Designing a minibinder against a flavobacterial Hpt domain

We start from a helical minibinder of 82 residues, which lays its second and third helices against a largely helical face of our target, an Hpt domain-containing protein from Flavobacteriia.

The target sequence is MSDNIPQEKLYDLQIIHQMCRGNHDQVEKMVAVFIIEVSKTIGDIESALSEKDFSRIKNLAHKVKPTLNYFGTVSLEKEVIEVESLLSKDFNINELQSKIATISDISKKVVDQLKSHFNL

The starting binder is MSKKELLEKLAKALEEEDFETAKRLFYQLAGLFFVDFAEAGDDEGFEKRSRIFKRVQKTKDPEEALRLFREVLEVWREFESR

Computed backbone of the complex, before any changes:
Amino acid sequence: MSDNIPQEKLYDLQIIHQMCRGNHDQVEKMVAVFIIEVSKTIGDIESALSEKDFSRIKNLAHKVKPTLNYFGTVSLEKEVIEVESLLSKDFNINELQSKIATISDISKKVVDQLKSHFNL
Amino acid sequence: MSKKELLEKLAKALEEEDFETAKRLFYQLAGLFFVDFAEAGDDEGFEKRSRIFKRVQKTKDPEEALRLFREVLEVWREFESR
């Protein structure tokens, strides 16, 4: 399918705006937390994969889900849930590697979009 | 105003069934706890809060919203008491 255009907005700040109620500084603070925690968590997942620490991958994926929900990162959240599901059964290592690569790609795009929007 | 003071004000608004005040305080507290949970790495309460929070986002019934706010308030108070 040839129209998978990477220009789509990969986040939705509606919830964040409700929490912050127009406090611009708090919105930027929460976005900064998202960027740091998501980037660290995905890096930790990649390290755990290289160490074949699948239990740690599952724990990290579980921990990051609420943050992805708050920022409306629906496609990234879906992929993280699928990694959790895959790790709950007999899984194919190539499929896991592919899913984690997809998570890494989406997370970088989300972070880039947020940095660009907030000039971070 | 401290998180503790905001929790007390939310509890009072819920007791009085003051939906607009309770909603405002609930979202303010959710933002504060988001930062705290991210820094603490607490994963045991996140699934439950996430499910309740999704229901809060979907409901248009003020009485259901107040009930859900009470459920999350209990989770936040237990977290703060540890």

All the structures and outcomes here are computed, and none has been measured in an experiment.

From the binder's second helix, Phe34 nestles among the target's Met30, Val33, Thr67, Tyr70 and Phe71, while Tyr27 lies against Gln18 and Met19. From its third, Phe53 meets the target's Ile15, Met19 and Tyr70, and Lys54 pairs with Glu77. We compare each variant with the running best, initially this design.

We begin with Ser50→Asn, which is predicted to leave binding about the same. The binder's serine has no lasting contact, whereas asparagine reaches the target's Pro66 and Tyr70 and hydrogen-bonds to the latter. The new contacts bring no evident gain, so serine stays.

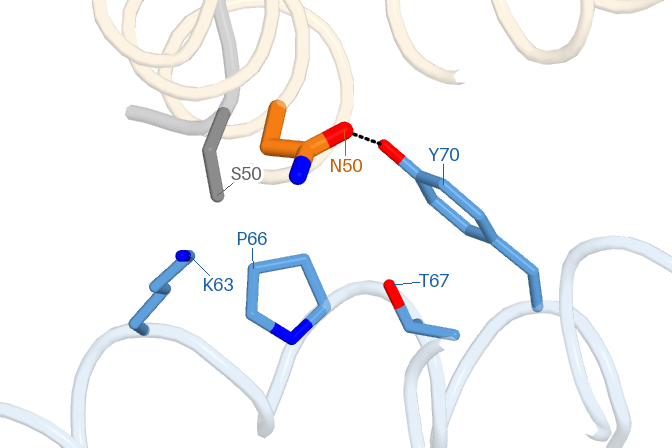
Ser50→Asn beside the target's Lys63, Pro66, Thr67 and Tyr70, with the old side chain gray, the new one orange and target residues blue. Only one of the repeated predictions is pictured each time, with dashes for its possible hydrogen bonds; a bond that most other predictions lack is treated as absent in the text.

With Phe46→Val, predicted binding hardly moves. The binder's ring rests on the target's Pro66, and the smaller valine loses that contact, which suggests it contributes little. We keep phenylalanine.

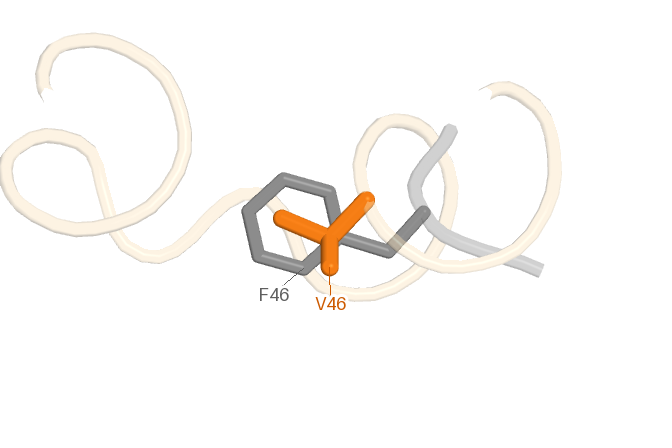
Phe46→Val, with no target residue near enough to be drawn.

Arg24→Gln makes no appreciable difference to predicted binding. Glutamine still lies against the target's Arg21 and removes a pairing of positive charges. Any repulsion beside this loop seems mild, and the mutation is set aside.

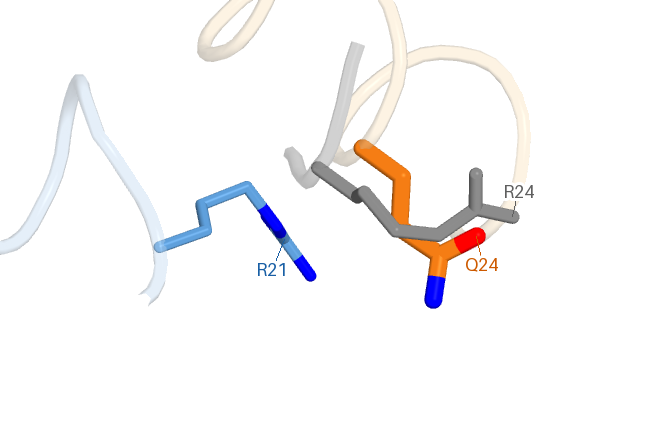
Arg24→Gln next to the target's Arg21.

For Leu32→Met, the prediction is essentially unchanged binding. Both hydrophobic side chains only graze the target's Gln26, so the swap has little to act on. Leucine remains.

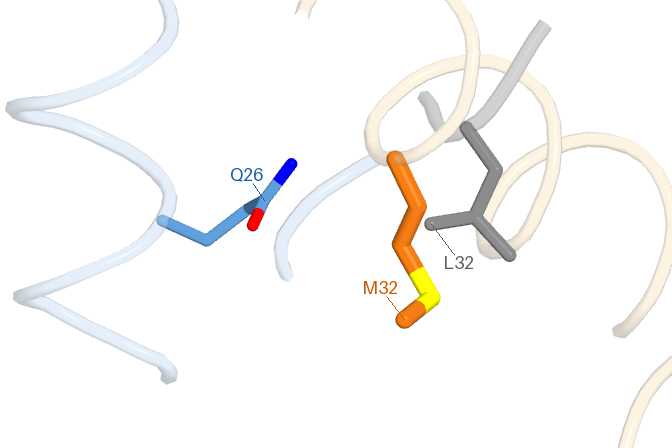
Leu32→Met near the target's Gln26.

Together, Arg24→Tyr, Ser50→Tyr and Gln57→Tyr are predicted to diminish binding. The original residues touch the target sparingly, position 24 at Arg21 and position 57 at Ile15 and Asn69. The bulky rings may be hard to accommodate, but the variant has no reliable pose to show us, and we discard it.

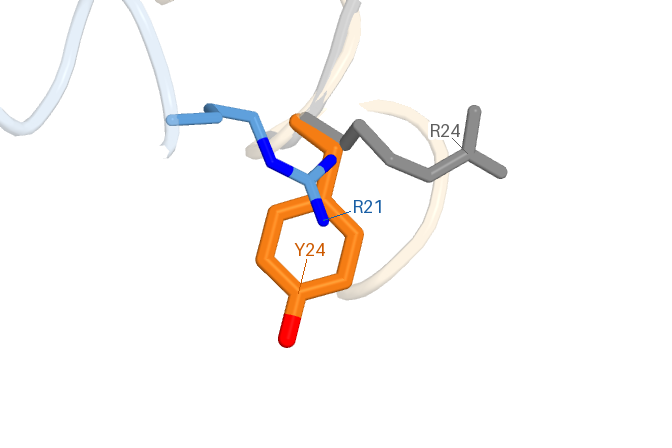
Arg24→Tyr near the target's Arg21, with the variant overlaid on the earlier pose.

Phe46→Met leaves predicted binding where it was. Methionine takes over the ring's contact with the target's Pro66, again suggesting a tolerant position. The starting design remains the running best.

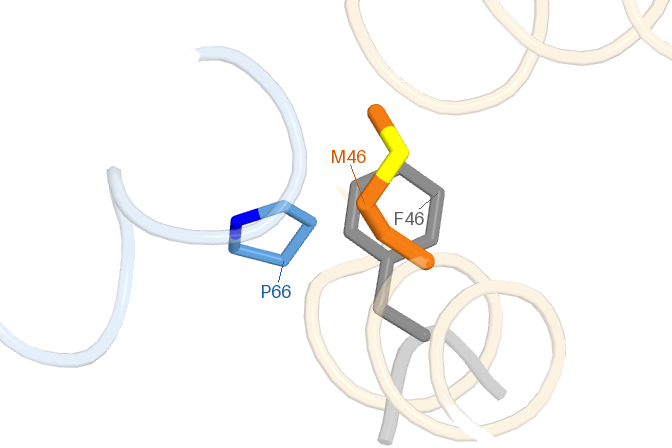
Phe46→Met beside the target's Pro66.

The mutation Phe34→Ile is predicted to diminish binding. Phenylalanine fills the mostly hydrophobic pocket around the target's Met30, Tyr70 and Phe71, and with isoleucine the binder cannot be placed with confidence. A shorter, branched side chain probably fills that space poorly, so we retain the ring.

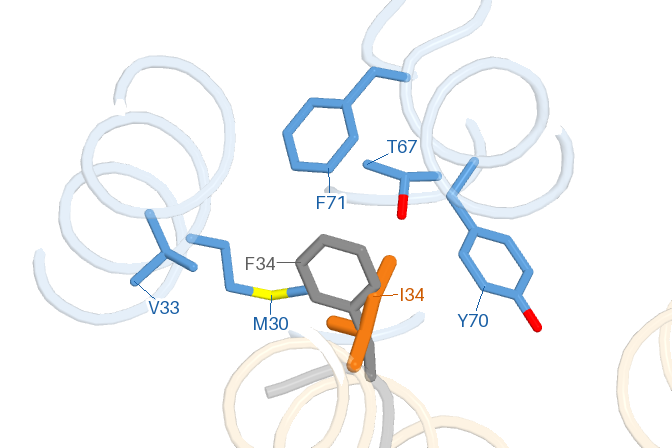
Phe34→Ile among the target's Met30, Val33, Thr67, Tyr70 and Phe71.

Gln57→Arg has little predicted effect on binding. Glutamine only brushes the target's Ile15 and Asn69, while the longer arginine leans on Ile15 and hydrogen-bonds to Asn69. These contacts do not register as a gain, and glutamine stays.

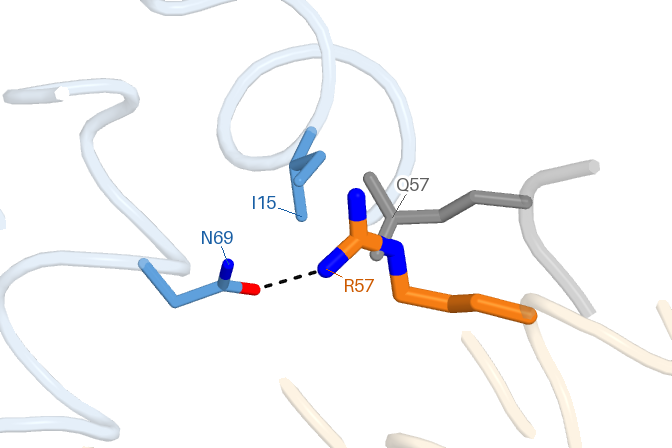
Gln57→Arg with the target's Ile15 and Asn69.

Phe34→Val is predicted to diminish binding. The ring's contacts in the target's pocket give way to an uncertain pose, as with isoleucine. Hydrophobic character alone appears insufficient here, and we drop the variant.

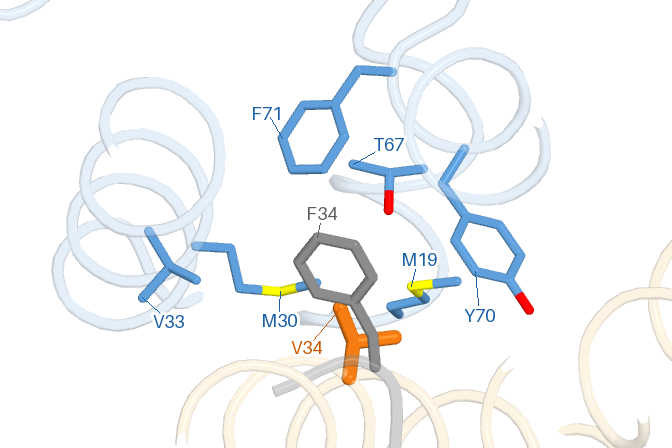
Phe34→Val amid the target's Met19, Met30, Val33, Thr67, Tyr70 and Phe71.

Combining Glu20→Asp, Ala38→Pro and Phe46→Asp is predicted to diminish binding, and no dependable pose emerges. Beforehand, the binder's Glu20 has no stable contact, Ala38 skims the target's Val33 and Glu37, and Phe46 rests on Pro66. Proline could distort the helix, and aspartate replaces a nonpolar contact with charge, but we cannot separate their effects. None is kept.

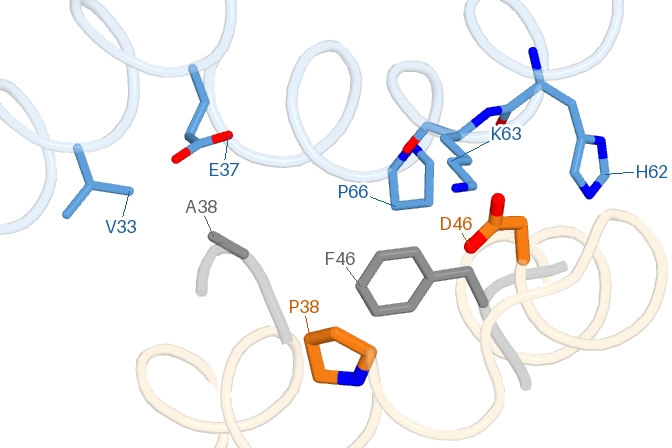
Phe46→Asp and Ala38→Pro overlaid on the earlier pose, near the target's Val33, Glu37, His62, Lys63 and Pro66.

Lys54→Tyr is predicted to boost binding greatly. Lysine touches the target's Asn69 and forms a salt bridge with Glu77. Tyrosine trades that bridge for a hydrogen bond to Glu77 and spreads across Lys65, Pro66 and Asn69. The likely advantage is a broad, rigid ring that covers more surface while still offering a polar partner. This becomes the running best.

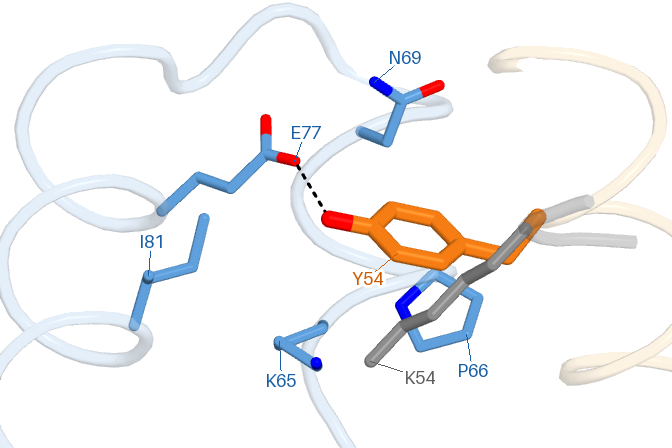
Lys54→Tyr with the target's Lys65, Pro66, Asn69, Glu77 and Ile81.

On this background, Gln57→Arg is predicted to boost binding. Glutamine now rests against the target's Asn69, whereas arginine hydrogen-bonds to it and reaches Ile15. Those same contacts made no difference earlier, so perhaps the binder's Tyr54, a helical turn away, seats this region well enough for them to count. We carry Arg57 forward.

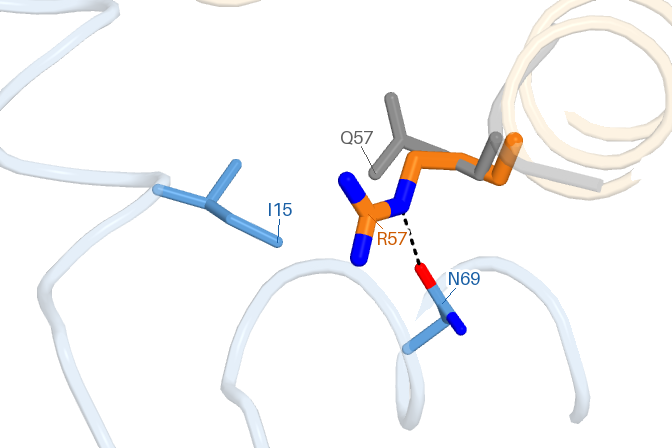
Gln57→Arg between the target's Ile15 and Asn69.

The combination of Ala30→Ser, Glu47→Asp and Ser50→Asn is predicted to boost binding. Ser30, like alanine, grazes the target's Met19, and now Tyr70 too. Asp47 preserves a salt bridge that glutamate makes to the target's Lys63 in the running best. Asn50 keeps serine's current contact with Pro66 and adds hydrogen bonds to Thr67 and Tyr70, while the binder's Lys58 gains a salt bridge to Glu77. This richer polar network may explain the gain, though no single mutation can claim it. All three enter the running best.

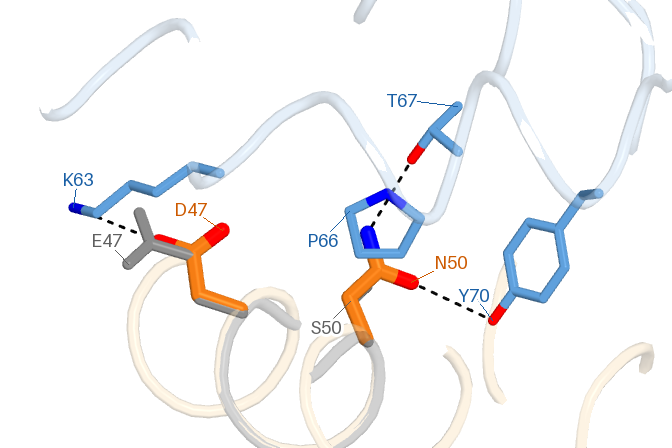
Ser50→Asn and Glu47→Asp beside the target's Lys63, Pro66, Thr67 and Tyr70.

Asp47→Glu, Arg49→Gln and Tyr54→Lys are together predicted to diminish binding. Glu47 leaves the target's Lys63 to hydrogen-bond with His62, and Gln49 preserves arginine's bond to Tyr70. Lys54 holds none of tyrosine's contacts, and the binder's Asn50 loses its bond to Thr67. Given the earlier result at position 54, losing the ring is the likeliest cause. The running best stands.

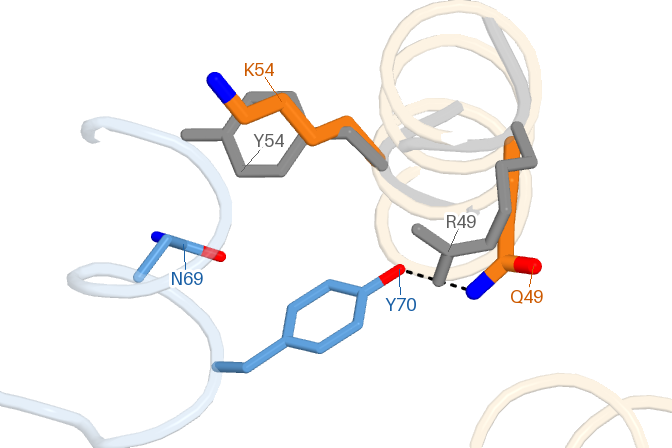
Tyr54→Lys and Arg49→Gln near the target's Asn69 and Tyr70.

A variant carrying Phe53→Ile, Arg57→Lys and Lys58→Asp is predicted to diminish binding. Ile53 keeps the target's Tyr70 but loses Met19. Lys57 still touches Asn69, without arginine's hydrogen bond or its reach to Ile15. Asp58 gives up the salt bridge, being negative like the target's Glu77. Any of these losses could matter, and we keep none of the mutations.

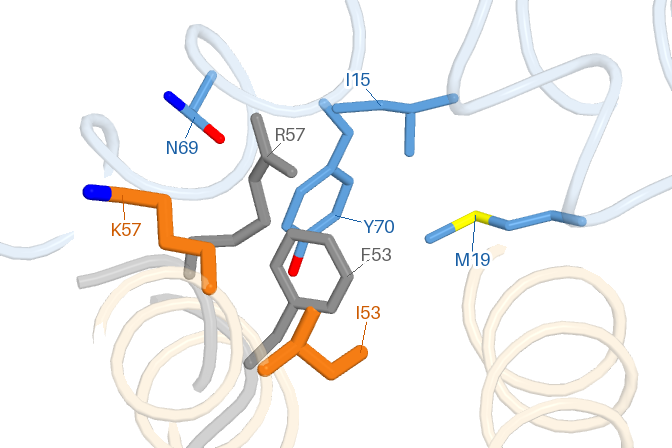
Phe53→Ile and Arg57→Lys with the target's Ile15, Met19, Asn69 and Tyr70.

When Phe34→Gln joins Val35→Leu and Arg49→Leu, the set is predicted to diminish binding. Polar Gln34 only skims the target's Met30 and Tyr70, largely vacating the pocket. Leu35 matches valine's contacts with Lys29 and Met30, while Leu49 cannot supply arginine's hydrogen bond to Tyr70. The earlier variants make position 34 the main suspect, and we pass on this one.

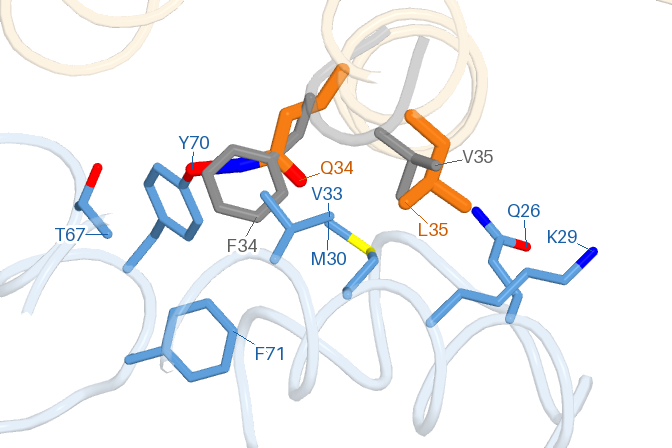
Phe34→Gln and Val35→Leu among the target's Gln26, Lys29, Met30, Val33, Thr67, Tyr70 and Phe71.

Arg49→Trp, Phe53→Met and Tyr54→His are predicted to diminish binding sharply. Trp49 exchanges a hydrogen bond to the target's Tyr70 for packing against Met19 and Tyr70, which Met53 also touches, as phenylalanine did. His54 abandons Lys65, Pro66, Asn69 and Glu77 and just brushes Tyr70, and the binder's Phe34 loses touch with Tyr70. The new packing apparently cannot offset these losses, so the running best is unchanged.

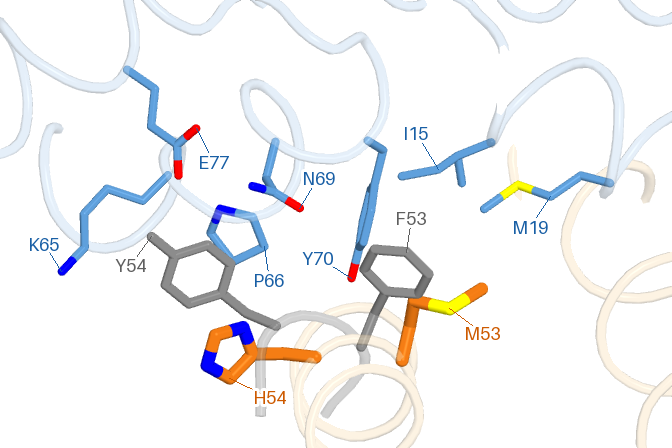
Tyr54→His and Phe53→Met with the target's Ile15, Met19, Lys65, Pro66, Asn69, Tyr70 and Glu77.

Taken together, Gln28→Asn, Phe46→Ala and Asn50→His are predicted to diminish binding substantially. Asn28 keeps glutamine's contact with the target's Arg21, but Ala46 loses the one phenylalanine now makes with Glu37. His50 still meets Pro66 and bonds to Tyr70, yet misses Thr67, and the binder's Arg49 loses its bond to Tyr70. A disturbed polar network may contribute, though the contacts do not fully explain so large a drop. We leave these mutations out.

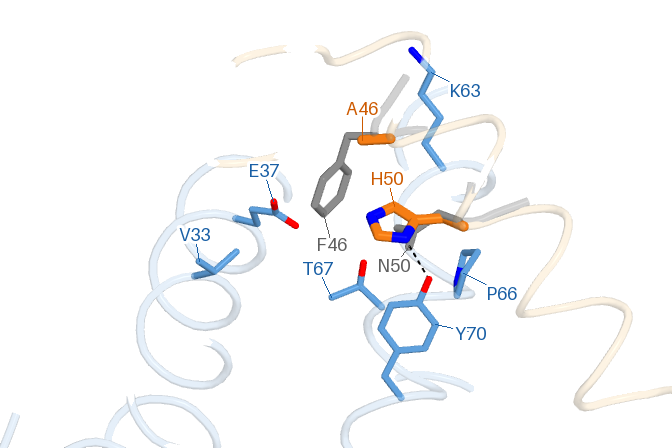
Asn50→His and Phe46→Ala near the target's Val33, Glu37, Lys63, Pro66, Thr67 and Tyr70.

The best design overall therefore carries Ala30→Ser, Glu47→Asp, Ser50→Asn, Lys54→Tyr and Gln57→Arg. It is predicted to bind far better than the start, with a confidently modelled interface.

Its sequence is MSKKELLEKLAKALEEEDFETAKRLFYQLSGLFFVDFAEAGDDEGFDKRNRIFYRVRKTKDPEEALRLFREVLEVWREFESR

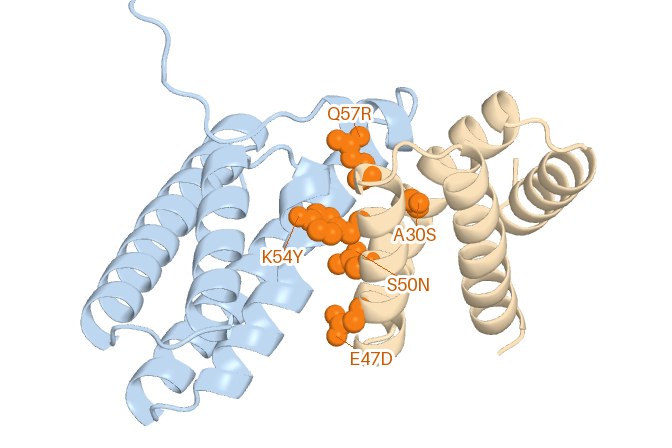
The final complex, with the target pale blue, the binder pale orange and the side chains that differ from the start as orange spheres.

So what does this target want? The predictions favor two aromatic anchors on the binder: phenylalanine at 34, filling the pocket around the target's Met30, Tyr70 and Phe71, and tyrosine at 54, covering Lys65, Pro66 and Asn69 while bonding to Glu77. With that tyrosine present, they favor arginine at 57, long enough to reach both Ile15 and Asn69.

The support for other positions is less direct. The favored binder has Tyr27 and Phe53 on the target's Met19, a compact amide at 50 bonding to Thr67 and Tyr70, a hydrogen-bond donor at 49 for Tyr70, an acid at 47 facing Lys63 and a base at 58 facing Glu77. Positions 24, 32 and 46 tolerate the single substitutions tried in the starting design. The predictions argue against smaller side chains at 34 and against giving up tyrosine at 54, and, more tentatively, against proline within the second helix or several bulky rings added at once.